# Reading a minibinder interface on a DUF952 protein

A histidine lies on a strand of the target, a DUF952 domain-containing protein from Demequina, where both a strand and a helix of the starting 87-residue minibinder reach it.

Target: MNLENREYYYHLALAEFWPPAPGEPYEQSTIDSTLQQEGYIHLSRASQVRHVADKFYKGREDVILLTIDSELLDSRVEFEKSPDHELPFPHLFGPIMQRAVIHTDRVQLDEDGLLLLDQLLPV

Starting binder: MSAKEEYKKLKKLLKELKKEYPKGDPILLKRTKEKGGKKITYIKAGIILENSVLTYSFEDGKLVKEEVYVDNPDEEVAELILKLAKQ

Backbone model:
Amino acid sequence: MNLENREYYYHLALAEFWPPAPGEPYEQSTIDSTLQQEGYIHLSRASQVRHVADKFYKGREDVILLTIDSELLDSRVEFEKSPDHELPFPHLFGPIMQRAVIHTDRVQLDEDGLLLLDQLLPV
Amino acid sequence: MSAKEEYKKLKKLLKELKKEYPKGDPILLKRTKEKGGKKITYIKAGIILENSVLTYSFEDGKLVKEEVYVDNPDEEVAELILKLAKQ
């Protein structure tokens, strides 16, 4: 798999904000905030997605998981410790340009807390 | 076997695997595509462990297990997501 030392990040986006209009950047952050309000967009590693979904997106059916190729981001990423998780979270200090999102899935938590990724859009 | 039966069985399997690996992160991937006017559904279950990723799917009605030992499970999860999307 790893012929390249690529990092992948993930972001939980509400369907009303993804995708932006063609050519426009994505500028939301966690469910109730924006890049402008926070100063960064909150991202996740794969092992952190379920935690974020459980904390902020439980019960929703309008959430899209963005799979992000870090090599395609235009702004710096800094890892910041949060009291809610043992590993630091990636924070993106700028918008997500649409080219950086290489894949999307609908995501839900089921009644047992299992993370379900389902294809919402044609590839 | 129907996609509904596969989904149900794989979901149950992940619940049992979570009991065996309490610190594991379970994930269920599902893709439904149309080919030749028919819907085809691909389902893969996975559990993310410290130094490996276990995956399970049904192929021709048979349960297939794969285990990949990796230093960085997040990279393997990204590969699984992308690979299933290409089917």

That histidine is H103. All structures and binding outcomes here are computed, not measured. Each step mutates the best design so far and is compared with it. Mutated positions belong to the binder, and the residues they touch belong to the target.

## Around the histidine and helix 2

Problem 1. Evaluate Y to I at position 7, R to P at 31 and E to Y at 76: better, worse or equivalent? Y7 (helix 1) grazes L116, and E76 (helix 2) has no steady partner. R31 (strand 1) hydrogen-bonds to H103 and Q119 and forms a salt bridge with D105.

Solution. Predicted to be far worse, with no reliable pose. Proline removes the arginine's bonds and may distort the strand, though any of the three could contribute.

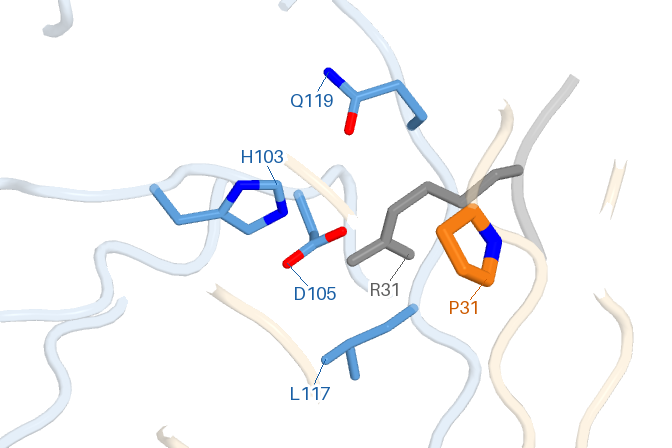
R to P at position 31 near target H103, D105 and Q119, with the old side chain gray, the new orange and target residues blue. Each close-up shows one of several predicted models, with close polar atoms joined by dashes; the description keeps to bonds found in a majority of the models.

Problem 2. In helix 2, D74 pairs with R45 and hydrogen-bonds to the S47 backbone, while A78 rests on Y8. Are D to I at position 74 and A to L at 78 predicted to strengthen or weaken binding?

Solution. Predicted to weaken it greatly, leaving placement uncertain. Isoleucine cannot make those polar bonds, and leucine may crowd Y8.

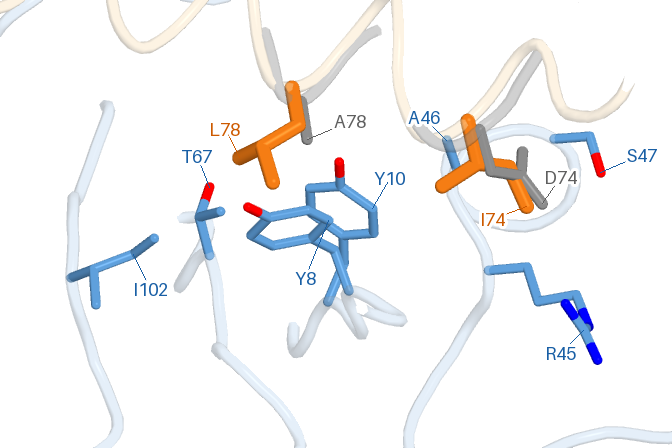
D to I at position 74 and A to L at 78, near target Y8, R45 and S47.

Problem 3. Could you tell me whether R to A at position 31 alone, removing the side chain that reaches H103, D105 and Q119, improves predicted affinity?

Solution. No, predicted affinity drops sharply, and no convincing complex emerges. This isolates the arginine, whose long, charged side chain appears important.

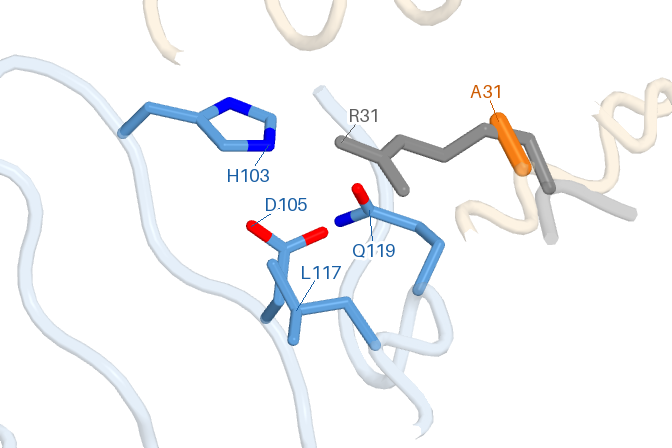
R to A at position 31, near target H103, D105 and Q119.

Problem 4. State whether R to L at position 31, E to L at 75 and L to W at 82 are favourable. Besides R31's polar bonds, this involves helix 2, where E75 brushes R6 and L82 lies against I102 and H103.

Solution. Strongly unfavourable in the prediction, with no dependable pose. Losing the arginine could suffice, so the other mutations cannot be judged.

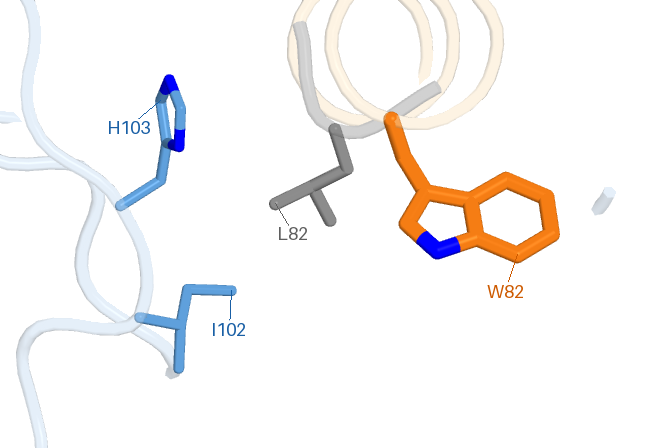
L to W at position 82, near target I102 and H103.

## The edges of the site

Problem 5. What's the verdict on E to Q at position 75, the helix 2 residue that only skims R6?

Solution. Favourable: stronger predicted binding, so it is kept. Q75 hydrogen-bonds to the E4 backbone and lies against Y8, although binder R31 loses its salt bridge with D105. The neutral amide probably helps because it can donate hydrogen bonds, unlike glutamate.

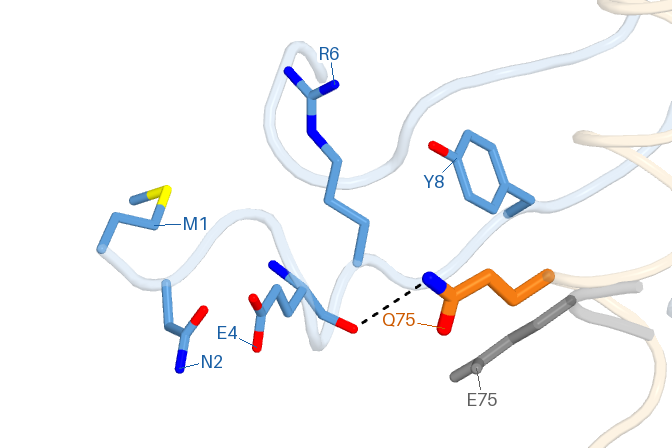
E to Q at position 75, near target E4, R6 and Y8.

Problem 6. D25 (strand 1) touches S47, and I48 (strand 2) touches A46. Would D to Y at position 25 and I to K at 48 be worth keeping?

Solution. No, predicted binding declines steeply, and the pose is unresolved. A bulky ring and a possibly buried charge may both fit poorly here.

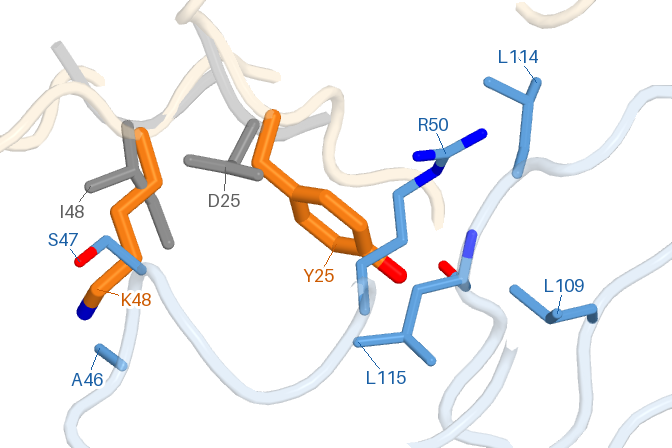
D to Y at position 25 and I to K at 48, near target A46, S47 and R50.

Problem 7. Evaluate K to R at position 11, K to W at 30 and N to Q at 72. K11 (helix 1) forms salt bridges with D110, E111 and D112. K30 (strand 1) touches D118 and makes backbone bonds with L117 and Q119. N72 (a loop) grazes E7.

Solution. A far worse predicted binder, in a different pose. R11 meets A15, E16 and P19, W30 lies on P19, P22 and Q98, and Q72 has no steady partner. Tryptophan may favour that proline-rich patch, but it is not tested alone.

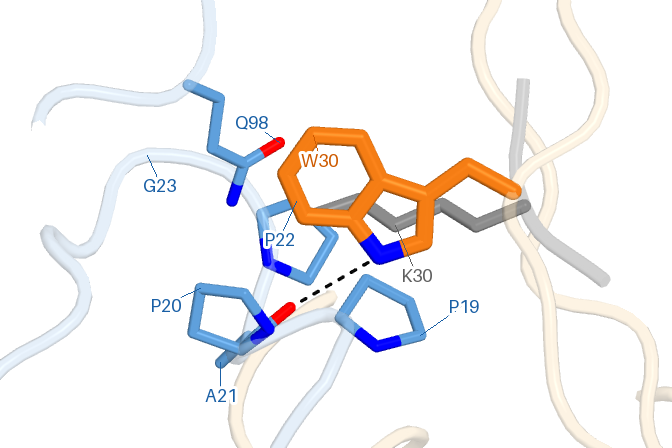
K to W at position 30, near target P19, P22 and Q98.

## Along the paired strands

Problem 8. In the best design so far, R31 has no steady target contact. Is R to V at position 31 predicted to strengthen or weaken binding?

Solution. Predicted to weaken it greatly, with no trustworthy pose. Valine usually suits strands, and the contacts do not explain this loss.

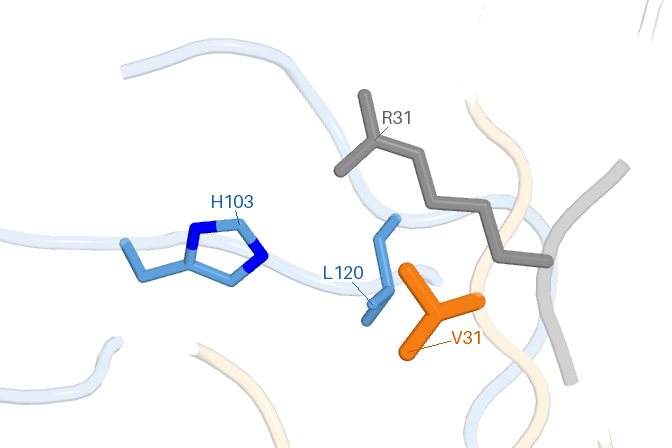
R to V at position 31, near target H103 and L120.

Problem 9. Could you say whether L to F at position 29, where strand 1 rests on L117, improves predicted affinity alongside R to V at 31?

Solution. No, predicted affinity plunges and placement is uncertain. Valine alone does likewise, so we learn only that phenylalanine offers no rescue.

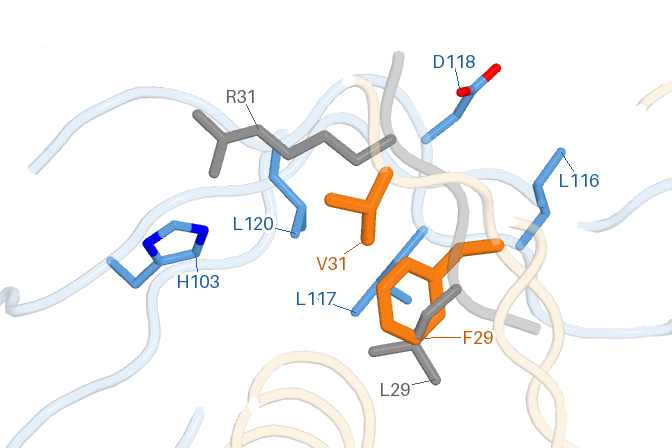
L to F at position 29 and R to V at 31, near target H103 and L117.

Problem 10. State whether R to F at position 31, putting a ring in place of the unpartnered arginine, is favourable.

Solution. Very unfavourable as modelled, without a credible pose. Both small and large nonpolar replacements fare badly, suggesting that charge or polarity matters here.

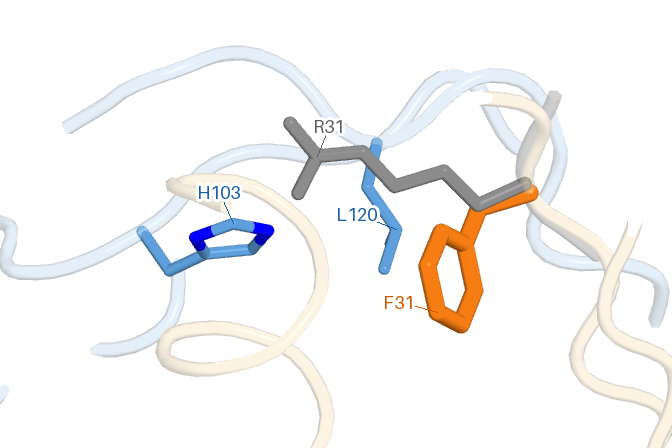
R to F at position 31, near target H103 and L120.

Problem 11. What's the verdict on L to A at position 29 with I to M at 81? L29 and I81 (helix 2) both press on L117, and I81 also meets H103.

Solution. Favourable: much stronger predicted binding, and both carry forward. A29 only grazes L117, and M81 brushes Y10 and L117. Binder P26 gains a backbone bond with L115, while binder I48 and D74 settle against S47. Reduced crowding may let the binder seat better, but neither mutation earns the credit alone.

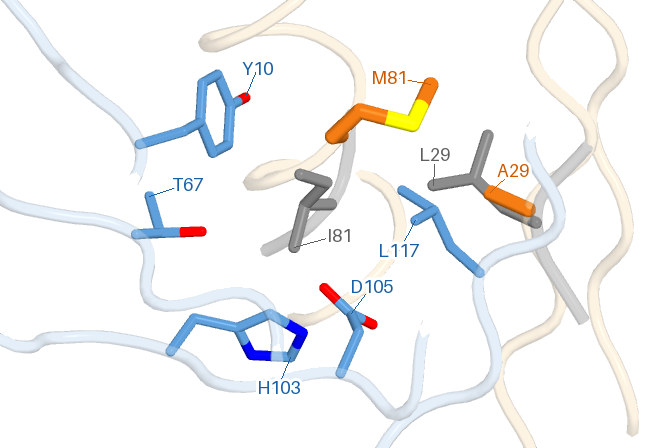
L to A at position 29 and I to M at 81, near target Y10, H103 and L117.

Problem 12. On strand 1, L28 rests on L116 and makes backbone bonds with L115 and L117. K30 makes them with L117 and Q119 and pairs with D118. Would L to I at position 28 and K to R at 30 be worth keeping?

Solution. Not especially; predicted binding barely changes, so neither is kept. These contacts all persist, presumably because each side chain retains its character.

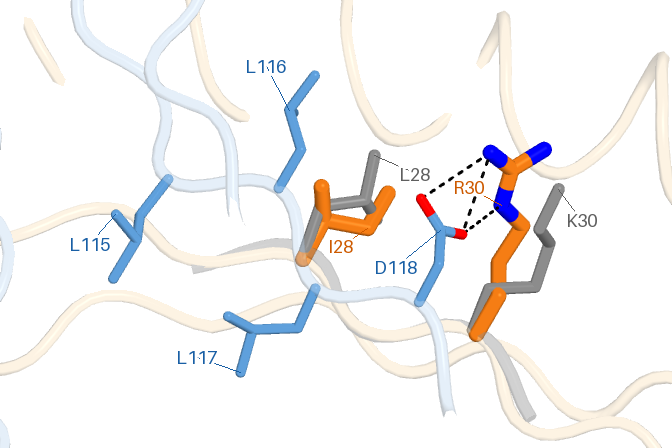
L to I at position 28 and K to R at 30, near target L116 and D118.

Problem 13. Evaluate A to S at position 29, which lightly touches L117.

Solution. Far worse by prediction, with no settled pose. A hydroxyl may be costly beside that leucine, though so light a contact hardly explains so large a loss.

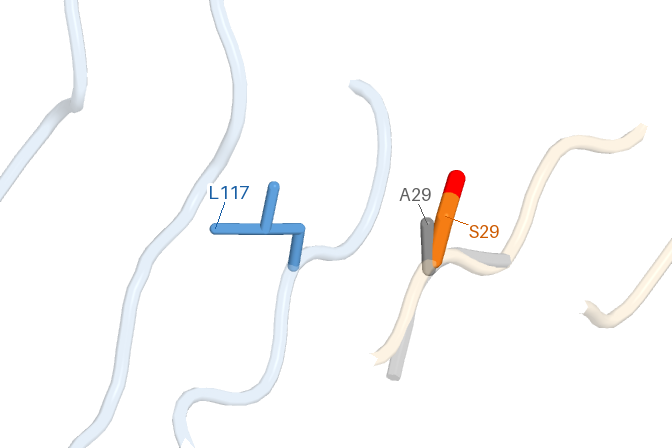
A to S at position 29, near target L117.

## The helices and the polar rim

Problem 14. Are D to Q at position 74, Q to Y at 75 and A to L at 85 predicted to strengthen or weaken binding? Along helix 2, D74 hydrogen-bonds to S47, Q75 bonds to the R6 and Y8 backbones, and A85 rests on H103.

Solution. Predicted to weaken it severely, leaving the pose doubtful. All three side chains grow, perhaps disrupting close packing and hydrogen bonds.

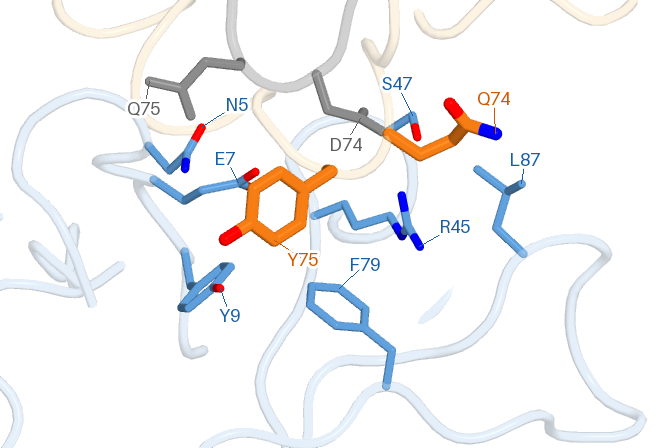
D to Q at position 74 and Q to Y at 75, near target E7, R45 and S47.

Problem 15. Could you tell me whether D to E at position 25, G to A at 46 and T to S at 55 improve predicted affinity? D25 touches S47 and pairs with R50. G46 (strand 2) and T55 (strand 3) have no steady partners.

Solution. Yes, predicted affinity improves, and all three are kept. E25 retains both contacts, and the other two still have none. Binder K15 gains salt bridges with D110 and E111, binder L28 meets L114, and binder K18 leaves the like-charged R50. Binder P26 loses its R50 contact and L115 bond. A subtle reseating may explain the gain, with no single mutation isolated.

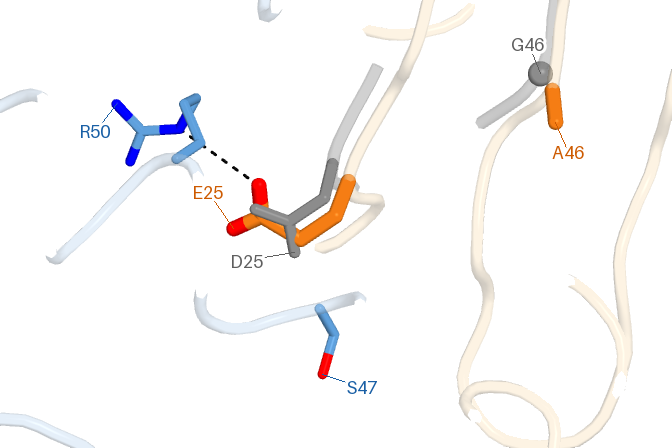
D to E at position 25 and G to A at 46, near target S47 and R50.

Problem 16. State whether N to Y at position 72 and A to E at 85 are favourable. N72 skims E7 from its loop, and A85 sits against H103.

Solution. Markedly unfavourable in the model, with no reliable placement. Position 85 may lack room, as step 14 also suggests, but neither step isolates it.

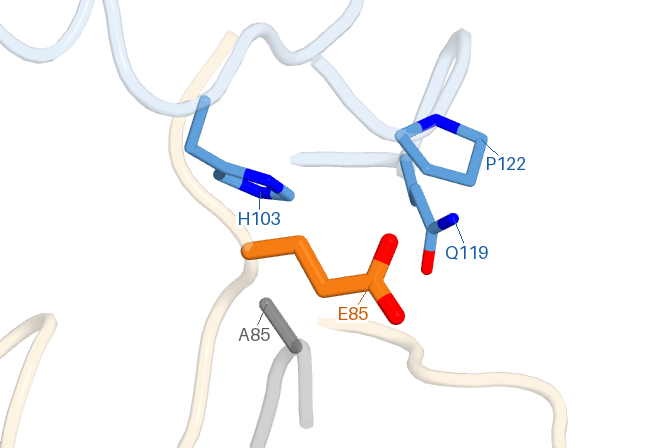
A to E at position 85, near target H103 and Q119.

Problem 17. What's the verdict on K to R at position 11 alone, where lysine pairs with D110 and rests on L114?

Solution. Indifferent: no real predicted change, so lysine stays. R11 keeps both contacts and adds a salt bridge with E111. Either positive side chain seems adequate, which points away from this mutation as the cause in step 7.

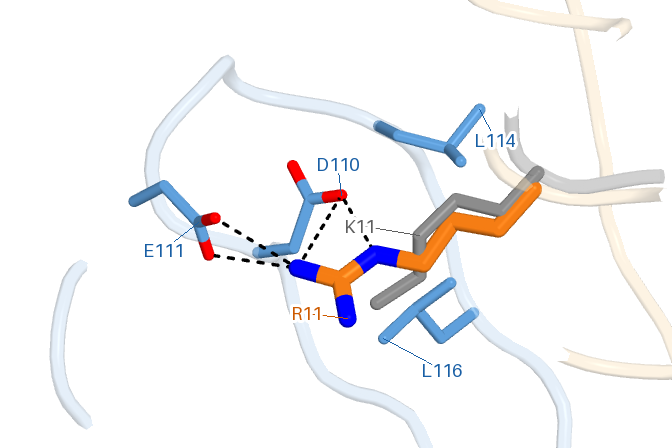
K to R at position 11, near target D110, E111 and L114.

## What the target wants

The best design combines steps 5, 11 and 15. It is predicted to bind far better than the start, with a confidently modelled interface.

Final binder: MSAKEEYKKLKKLLKELKKEYPKGEPILAKRTKEKGGKKITYIKAAIILENSVLSYSFEDGKLVKEEVYVDNPDQEVAELMLKLAKQ

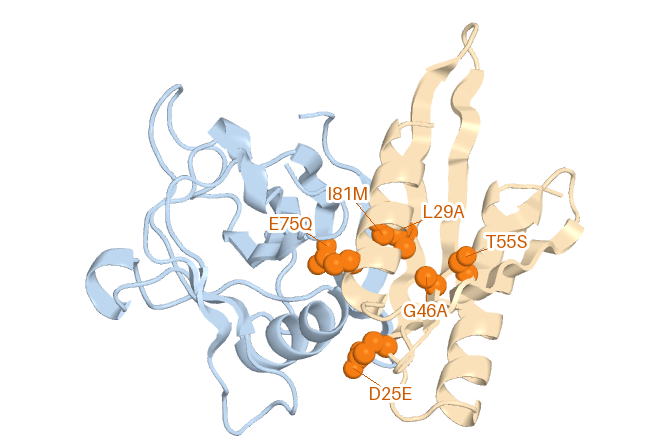
The final complex, target pale blue and binder pale orange, with side chains that differ from the start as orange spheres.

The predictions favour a binder strand whose positions 28 and 30 pair through the backbone with target L115, L117 and Q119, with nonpolar side chains at 26 to 28 covering target L114 to L117. They favour arginine at 31 and alanine at 29 together with methionine at 81.

Around that strand, the favoured binder has positive charges at 11 and 15 facing target D110 to D112, another at 30 near target D118, and an acid at 25 facing target R50. Binder I48 covers target A46 and S47. On helix 2, D74 and Q75 hydrogen-bond to target S47 and Y8, while A78, L82 and A85 lie across target Y8, Y10, I102 and H103.

The predictions argue most clearly against nonpolar replacements at 31 and serine at 29. Extra bulk at 30 or along the contact face of helix 2 also looks risky, though that evidence comes only from combined mutations.